# An antibody Fv against an ABM domain-containing protein

The surface covered by this antibody spans two helical segments, the loops beside them and a small part of a strand. It mixes exposed backbone and charged side chains with a patch of proline, leucine and tyrosine. The target is an ABM domain-containing protein from Pseudomonadota, and the sequence shown may be just one domain of it.

Target sequence: MFAVTVTFTLIPGGAEAFMPLMLANARKTLADEPGCLRFDVCTDPAHPDEVFLYEIYYNREAFDRHLDAAHFQSFDAATAHLVWAKDVRTYAQVQT

Starting Fv: VH: EVKLVESEGGLVQPGSSMKFSCTASGFTFSDHEMAWVRQVPGKGLEWVANISKSSKFKDYLDSLKSRFIISRDNAKNILYLQMSSLKSEDTATYYCARIASRGVMDYWGQGTTLTVSS VL: DIVMTQSQKFMSTSVGDRVSVTCKASQNIYNFLAWYQQKPGQSPKALIYSASTRLSGVPDRFTGSGSGTDFTLTINNVQSEDLAYFCQQVIDYPHTFGGGTKLEIK

Structure prediction before any mutation:
């Protein structure tokens, strides 16, 4: 398994426009992509401008293919103006 | 209507090269990963190669990796398989296939036969 | 490589019967399994993806089940045609097929 975490810091009030696009991308990823095992979109009302992703892929190659997916690239382009900061981390080892 | 049509097969000598094409119609070709699969007469299916939408990712059966090249032309809607240093064990029917949701090959061509005589 | 095993190469059956075609993976593939049907002289046709989801136009007499390593294609009301069935894992390259199971209709 290969884990990916993403922390978005959105512009103030950006979540209203961001969340429908984020959820559509997450659903399309799970529906279409081989090797996507988990894609959680996490939010906290106490931090309304933060969105956290917890993603699990079968391996690194599955994640690399996710980055090439049209639905991901469309999401990324459509939301770029809403994102103040984006922190992406990858983990090659996952213990359950 | 989704259609995949492989180019004409042939009879070649061992050590020869050959290139198959697969012409796609009835769908947006650039939106799909594509594959080649082969089948020896009377035998099962063998995955040969996949190519991503943009050609950024290409994957091959390890035993074929040094001799086979998958490629695509998204402007012409054509998938290719270049085969070199052909051996008698490469004798098979070759299918092109469209990749859909969760990796399934939802449409297949009619197949084209390569015969490599010893 | 992930090895896909269809232990029964041939199965004898009769029109109207219910048969189960099995497929075993050498490691956990979760639900990343597809089933294909092939008639003699024809190209394969996809039946099922994600272990249990039928493709559009596939009759509901075809049912896929299982996850992890053990998978089953159940065929209700077997028709009179002589058909082969193949499983494929699509989680890791190479995307290997099972050896196939051929139904022989009595």
């Amino acid at each position: 398994m290969f884990a990916v975490t993403v922390t978005f810091t959105l512009i103030p009030g950006g979540a209203e426009a961001f969340m429908p696009l984020m959820l559509a991308n997450a659903r399309k990823t799970l529906a279409d992509e081989p090797g996507c095992l988990r894609f959680d979109v996490c939010t906290d009302p106490a931090h309304p401008d933060e969105v956290f992703l917890y993603e699990i892929y079968y391996n690194r190659e599955a994640f690399d293919r996710h980055l090439d997916a049209a639905h991901f690239q469309s999401f990324d382009a459509a939301t770029a103006h809403l994102v103040w900061a984006k922190d992406v981390r990858t983990y090659a080892q996952v213990q359950t | 209507e989704v259609k995949l049509v492989e180019s004409e097969g042939g009879l070649v000598q061992p050590g020869s090269s050959m290139k198959f094409s697969c012409t796609a119609s009835g769908f947006t070709f650039s939106d799909h990963e594509m594959a080649w699969v082969r089948q020896v007469p009377g035998k099962g299916l063998e995955w040969v190669a996949n190519i991503s939408k943009s050609s950024k990712f290409k994957d091959y059966l390890d035993s074929l990796k040094s001799r086979f090249i998958i490629s695509r032309d998204n402007a012409k809607n054509i998938l290719y398989l270049q085969m070199s240093s052909l051996k008698s064990e490469d004798t098979a029917t070759y299918y092109c296939a469209r990749i859909a949701s969760r990796g399934v090959m939802d449409y297949w061509g009619q197949g084209t036969t390569l015969t490599v005589s010893s | 490589d992930i090895v896909m095993t269809q232990s029964q190469k041939f199965m004898s059956t009769s029109v109207g019967d219910r048969v189960s075609v099995t497929c075993k993976a050498s490691q956990n593939i979760y639900n990343f399994l597809a089933w294909y049907q092939q008639k003699p002289g024809q190209s394969p046709k996809a039946l099922i993806y994600s272990a249990s989801t039928r493709l559009s136009g596939v009759p509901d007499r075809f049912t896929g089940s299982g996850s992890g390593t053990d998978f089953t294609l159940t065929i209700n009301n077997v028709q009179s045609e002589d058909l082969a069935y193949f499983c494929q894992q699509v989680i890791d390259y190479p995307h290997t097929f099972g050896g196939g199971t051929k139904l022989e209709i009595k």

HC and LC denote the antibody's heavy and light chains, numbered sequentially along each chain rather than by an antibody convention. All structures and changes in binding are computed, and none has been confirmed by measurement. Each design is compared with the parent sequence, the best one found up to that point.

In the starting model, CDR-H3 meets target residues L30 to D32, while CDR-H2 lies against the helix bearing target D64, R65 and D68. The light chain covers target P34, G35, L37, Y58 and N59 and also reaches R65.

## CDR-H2 and the light-chain aromatics

HC S54T, in CDR-H2, is predicted to be tolerated, with no real change from the parent sequence. Serine and threonine both only graze target D68, so the added methyl group has little to act on. LC D92 also comes near the like-charged target E61, at no evident cost.

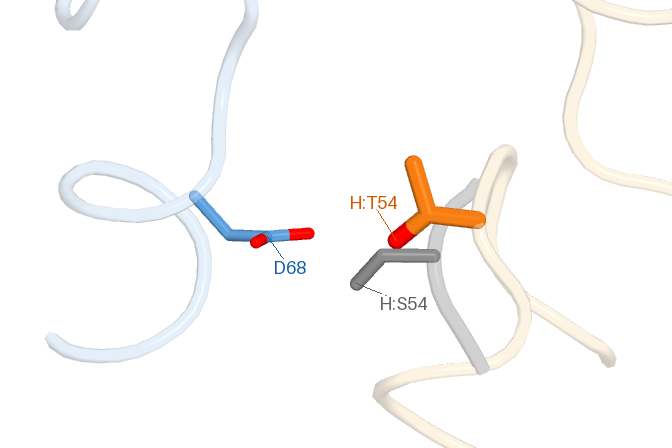
HC S54T beside target D68, with the old side chain in gray, the new one in orange and target residues in blue. Dashes in these pictures mark polar contacts in a single prediction; the text follows the consensus of the predictions, so the two can differ.

The CDR-L1 substitution LC F32W is predicted to be neutral. Phenylalanine rests against target P34, G35 and L37, whereas the larger indole lies on E33 and P34. Hydrogen bonds from HC S101 and the HC R102 backbone to target D32 disappear, but HC R102 bonds to the backbone of target A31, and LC I2 and N28 reach target Y58. These gains and losses may roughly cancel.

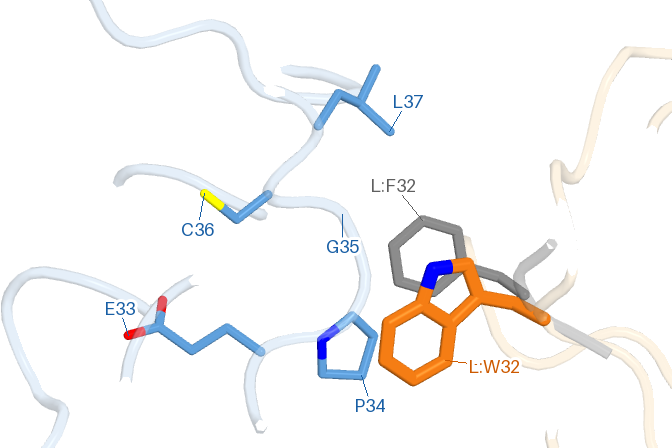
LC F32W with target E33, P34, G35, C36 and L37.

In CDR-L3, LC Y93F is predicted to leave binding about the same. Either ring lies against target R65, which suggests that the hydroxyl adds little in this parent sequence.

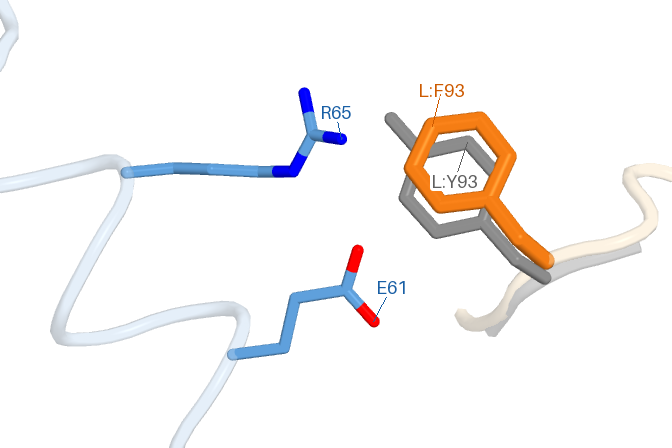
LC Y93F with target E61 and R65.

HC S54H is also predicted to be tolerated. Serine's faint contact with target D68 gives way to a histidine with no persistent partner, as fits a position on the rim of the interface. The parent sequence remains the starting Fv.

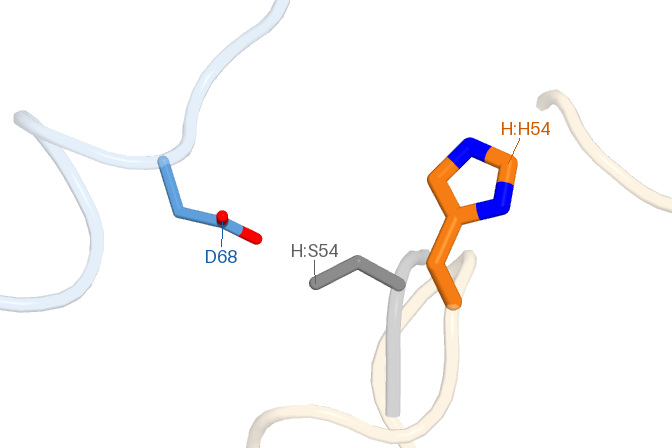
HC S54H with target D68.

For LC Y30S, in CDR-L1, the predicted effect is severely damaging. Tyrosine covers target L37 and Y58, but with serine the complex cannot be modelled reliably. A small polar side chain probably cannot replace the broad surface that a ring offers this hydrophobic patch.

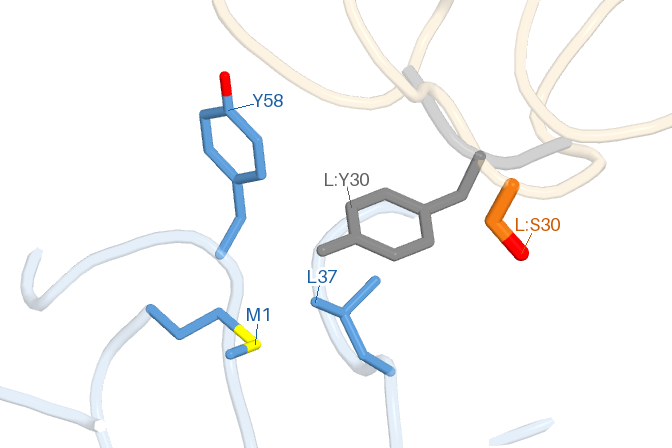
LC Y30S with target M1, L37 and Y58.

LC V90T, in CDR-L3, is predicted to be advantageous. Threonine resembles valine in shape, with a hydroxyl in place of a methyl group, and both merely brush target P34. Elsewhere, HC E33 gains a salt bridge to target R65, LC Y30 leaves target Y58, and HC D59 and LC D92 approach the like-charged target E61. The local contacts do not explain the benefit, which may come from a small adjustment in how the loops sit. This design becomes the parent sequence.

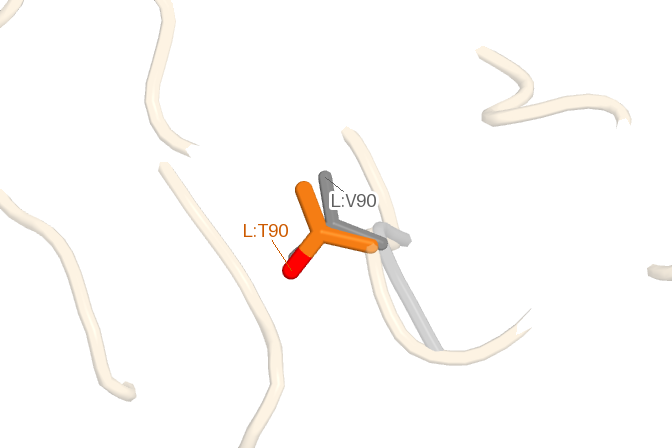
LC V90T, with no target residue near enough to be drawn.

On this new background, HC S54T is again predicted to be neutral. Threonine reaches target D68 as faintly as serine does, and the substitution is not kept.

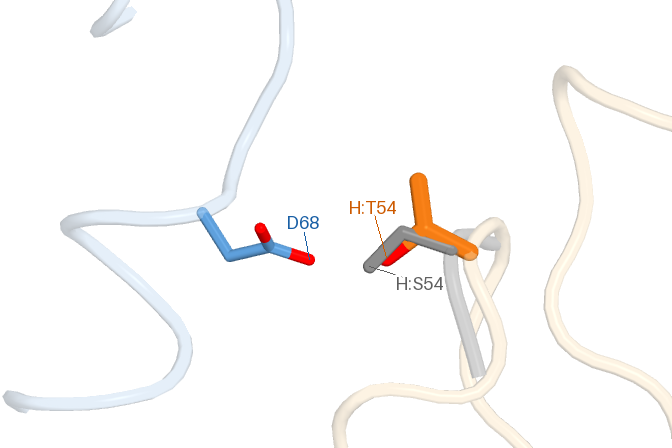
HC S54T with target D68.

## CDR-H3 and the adjoining CDR-L1 surface

Substituting HC R102G in CDR-H3 is predicted to be highly damaging. Arginine donates a hydrogen bond to the backbone of target L30, lies along A31 and D32, and pairs its own backbone with that of D32. Glycine only skims target A31 and P34, and the hydrogen bonds from HC S101 to target D32 and from LC Y93 to target R65 also go. A long, positive side chain probably suits this site because the end of a helix exposes backbone carbonyls, here next to acidic residues.

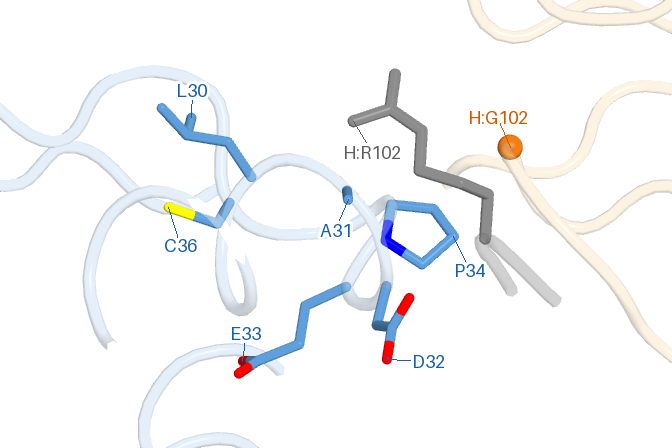
HC R102G with target L30, A31, D32, E33, P34 and C36.

LC Y30F is predicted to be tolerated, giving neither gain nor loss. Phenylalanine keeps tyrosine's contact with target L37, although HC R102 no longer lies against target D32. Taken with the serine design, this suggests that the ring matters and the hydroxyl is dispensable.

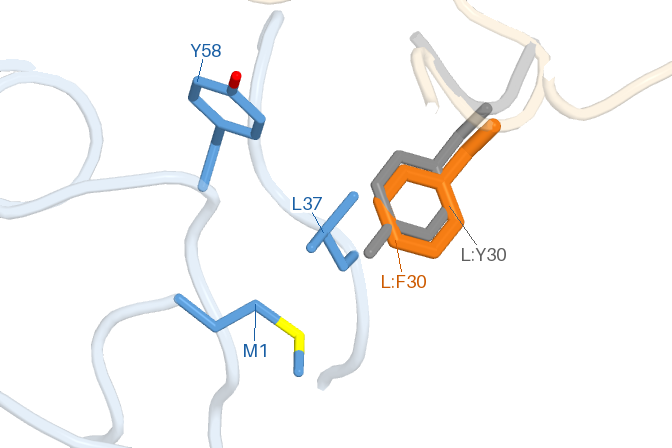
LC Y30F with target M1, L37 and Y58.

The conservative substitution HC R102K is predicted to be damaging. Lysine retains the hydrogen bonds to the backbones of target L30 and D32 and the contact with A31, losing only the packing against D32. That packing was lost harmlessly in LC Y30F, so it is an incomplete explanation. Arginine's flat guanidinium group may simply fit here better than an amine.

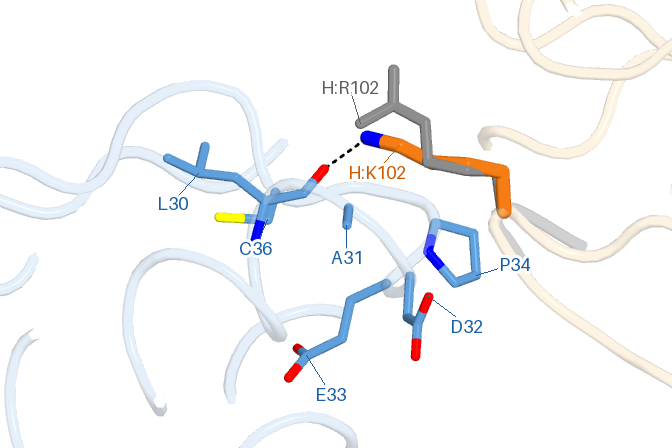
HC R102K with target L30, A31, D32, E33, P34 and C36.

At the next position, HC G103N is predicted to be severely damaging. Glycine lightly touches target D32 and P34, while asparagine yields no dependable model of the complex. There may be no room for a side chain, or the loop may need a backbone conformation that favors glycine.

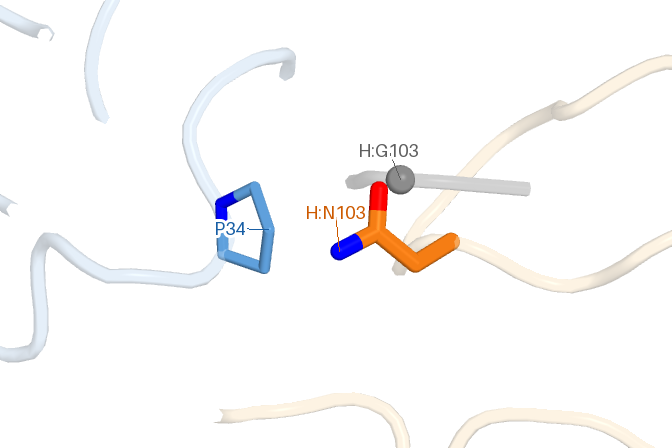
HC G103N with target P34.

## CDR-L3 beside target Y58

LC I91M is predicted to be very damaging. Isoleucine sits against the ring of target Y58, and with methionine the antibody has no well-defined placement. Both side chains are hydrophobic, so the loss of isoleucine's compact, branched shape is a plausible cause.

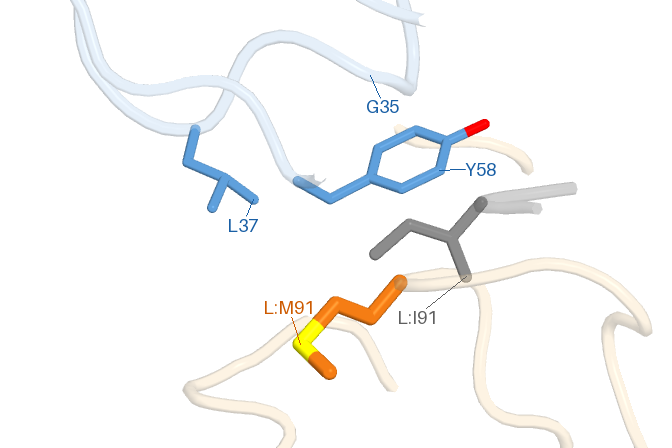
LC I91M with target G35, L37 and Y58.

Shortening the same side chain, in LC I91A, is also predicted to do severe damage. Alanine still meets target Y58, but CDR-H3 rearranges. HC S101 loses its hydrogen bond to target D32, and HC R102 gives up packing against target A31 and D32 while bonding to the backbones of E33 and C36. Isoleucine may therefore help seat the whole Fv, in a way that neither a smaller nor a more flexible side chain reproduces.

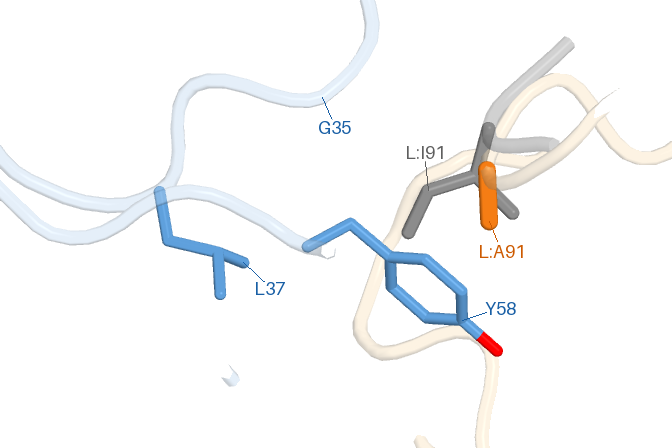
LC I91A with target G35, L37 and Y58.

## The charged helix and the surface around target P34

HC F57Y, in CDR-H2, is predicted to be damaging. Phenylalanine lies across target D64, R65 and D68, whereas tyrosine contacts only R65 and D68. The added hydroxyl finds no hydrogen-bond partner on the target and may displace the ring. Even a charged helix offers methylene groups against which a nonpolar ring can rest.

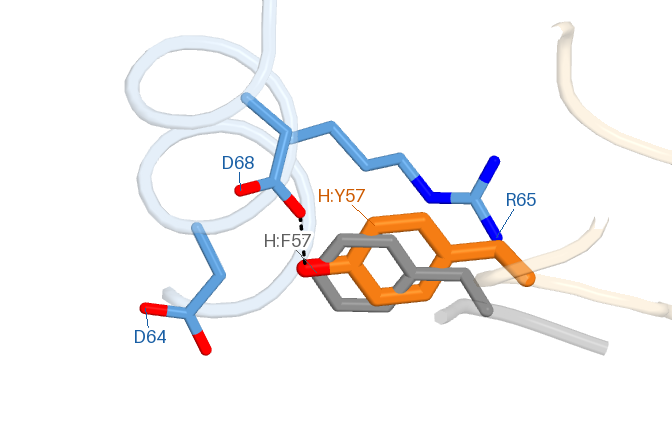
HC F57Y with target D64, R65 and D68.

The CDR-L3 substitution LC H95R is predicted to be advantageous. Histidine has no lasting contact with the target, and arginine just reaches target P34. HC D59 and LC D92 are no longer close to target E61, although the salt bridge between HC E33 and target R65 is lost too. Reduced repulsion and added positive charge near an acidic surface may account for the gain, but the contacts leave this uncertain. The substitution joins LC V90T in the parent sequence.

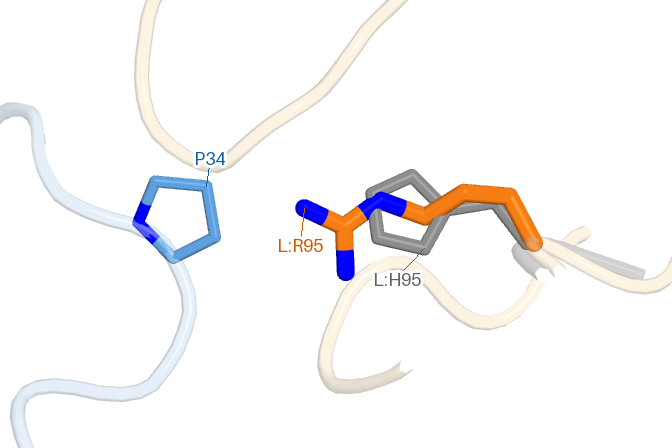
LC H95R with target P34.

Against this parent sequence, HC R102F is predicted to be strongly damaging. Phenylalanine lies against target A31 and makes a backbone hydrogen bond with it, but arginine's bonds to target L30 and D32 are gone. New salt bridges from HC K53 to target D32 and from HC K56 to target D68 do not compensate. Bulk alone appears insufficient, since this ring cannot donate a hydrogen bond to a carbonyl.

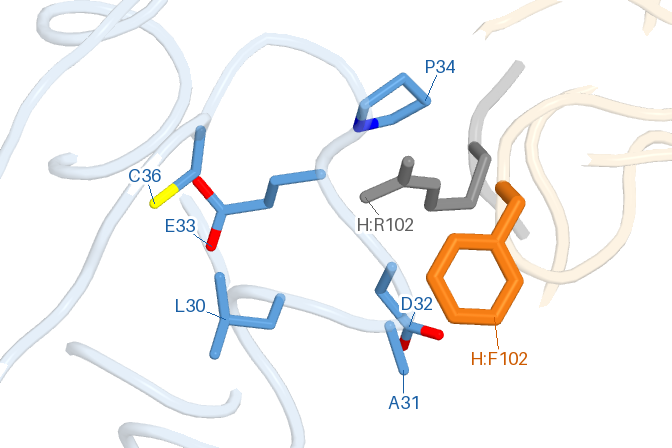
HC R102F with target L30, A31, D32, E33, P34 and C36.

With HC R102S, the prediction is damaging. Serine only grazes target P34 in place of arginine's contacts with L30 to D32, and HC S101 trades its hydrogen bond to target D32 for simple packing. A short side chain presumably cannot span the gap, though the contacts do not explain why serine costs less than phenylalanine.

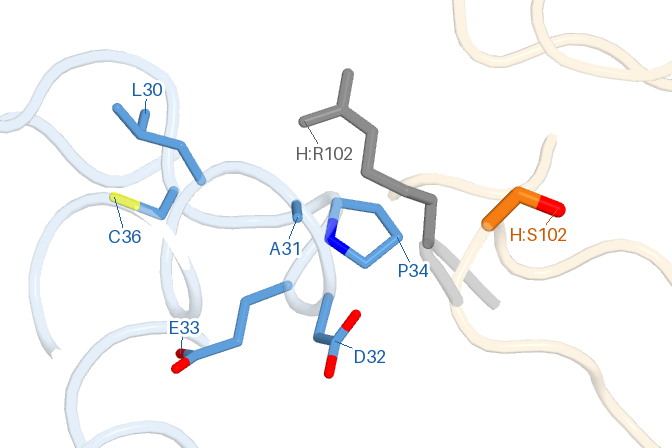
HC R102S with target L30, A31, D32, E33, P34 and C36.

## What the target surface asks of a binder

The best design carries LC V90T+H95R and is predicted to bind far better than the starting Fv, with moderate confidence in its modelled interface.

Final Fv: VH: EVKLVESEGGLVQPGSSMKFSCTASGFTFSDHEMAWVRQVPGKGLEWVANISKSSKFKDYLDSLKSRFIISRDNAKNILYLQMSSLKSEDTATYYCARIASRGVMDYWGQGTTLTVSS VL: DIVMTQSQKFMSTSVGDRVSVTCKASQNIYNFLAWYQQKPGQSPKALIYSASTRLSGVPDRFTGSGSGTDFTLTINNVQSEDLAYFCQQTIDYPRTFGGGTKLEIK

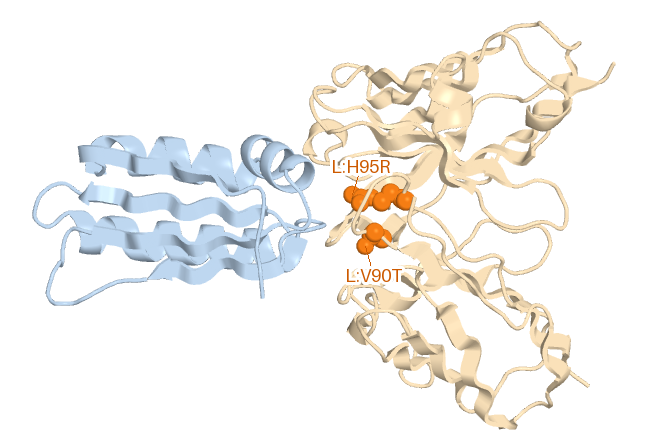
The final complex, with the target in pale blue, the antibody in pale orange and the side chains that differ from the start as orange spheres.

The predictions favor arginine at HC 102, facing target L30 to D32, with glycine beside it at HC 103. On the hydrophobic patch, they favor an aromatic ring at LC 30 against target L37 and isoleucine at LC 91 against target Y58. Phenylalanine at HC 57 is preferred over the charged helix, where HC D59 pairs with target R65. Threonine at LC 90 and arginine at LC 95 improve predicted binding despite making little direct contact.

There is some freedom at HC 54, and LC 32 and LC 93 each accept the alternative aromatic residue tried. The predictions argue against replacing HC R102, even with lysine, and against asparagine at HC 103, serine at LC 30, methionine or alanine at LC 91, and a hydroxyl on the ring at HC 57.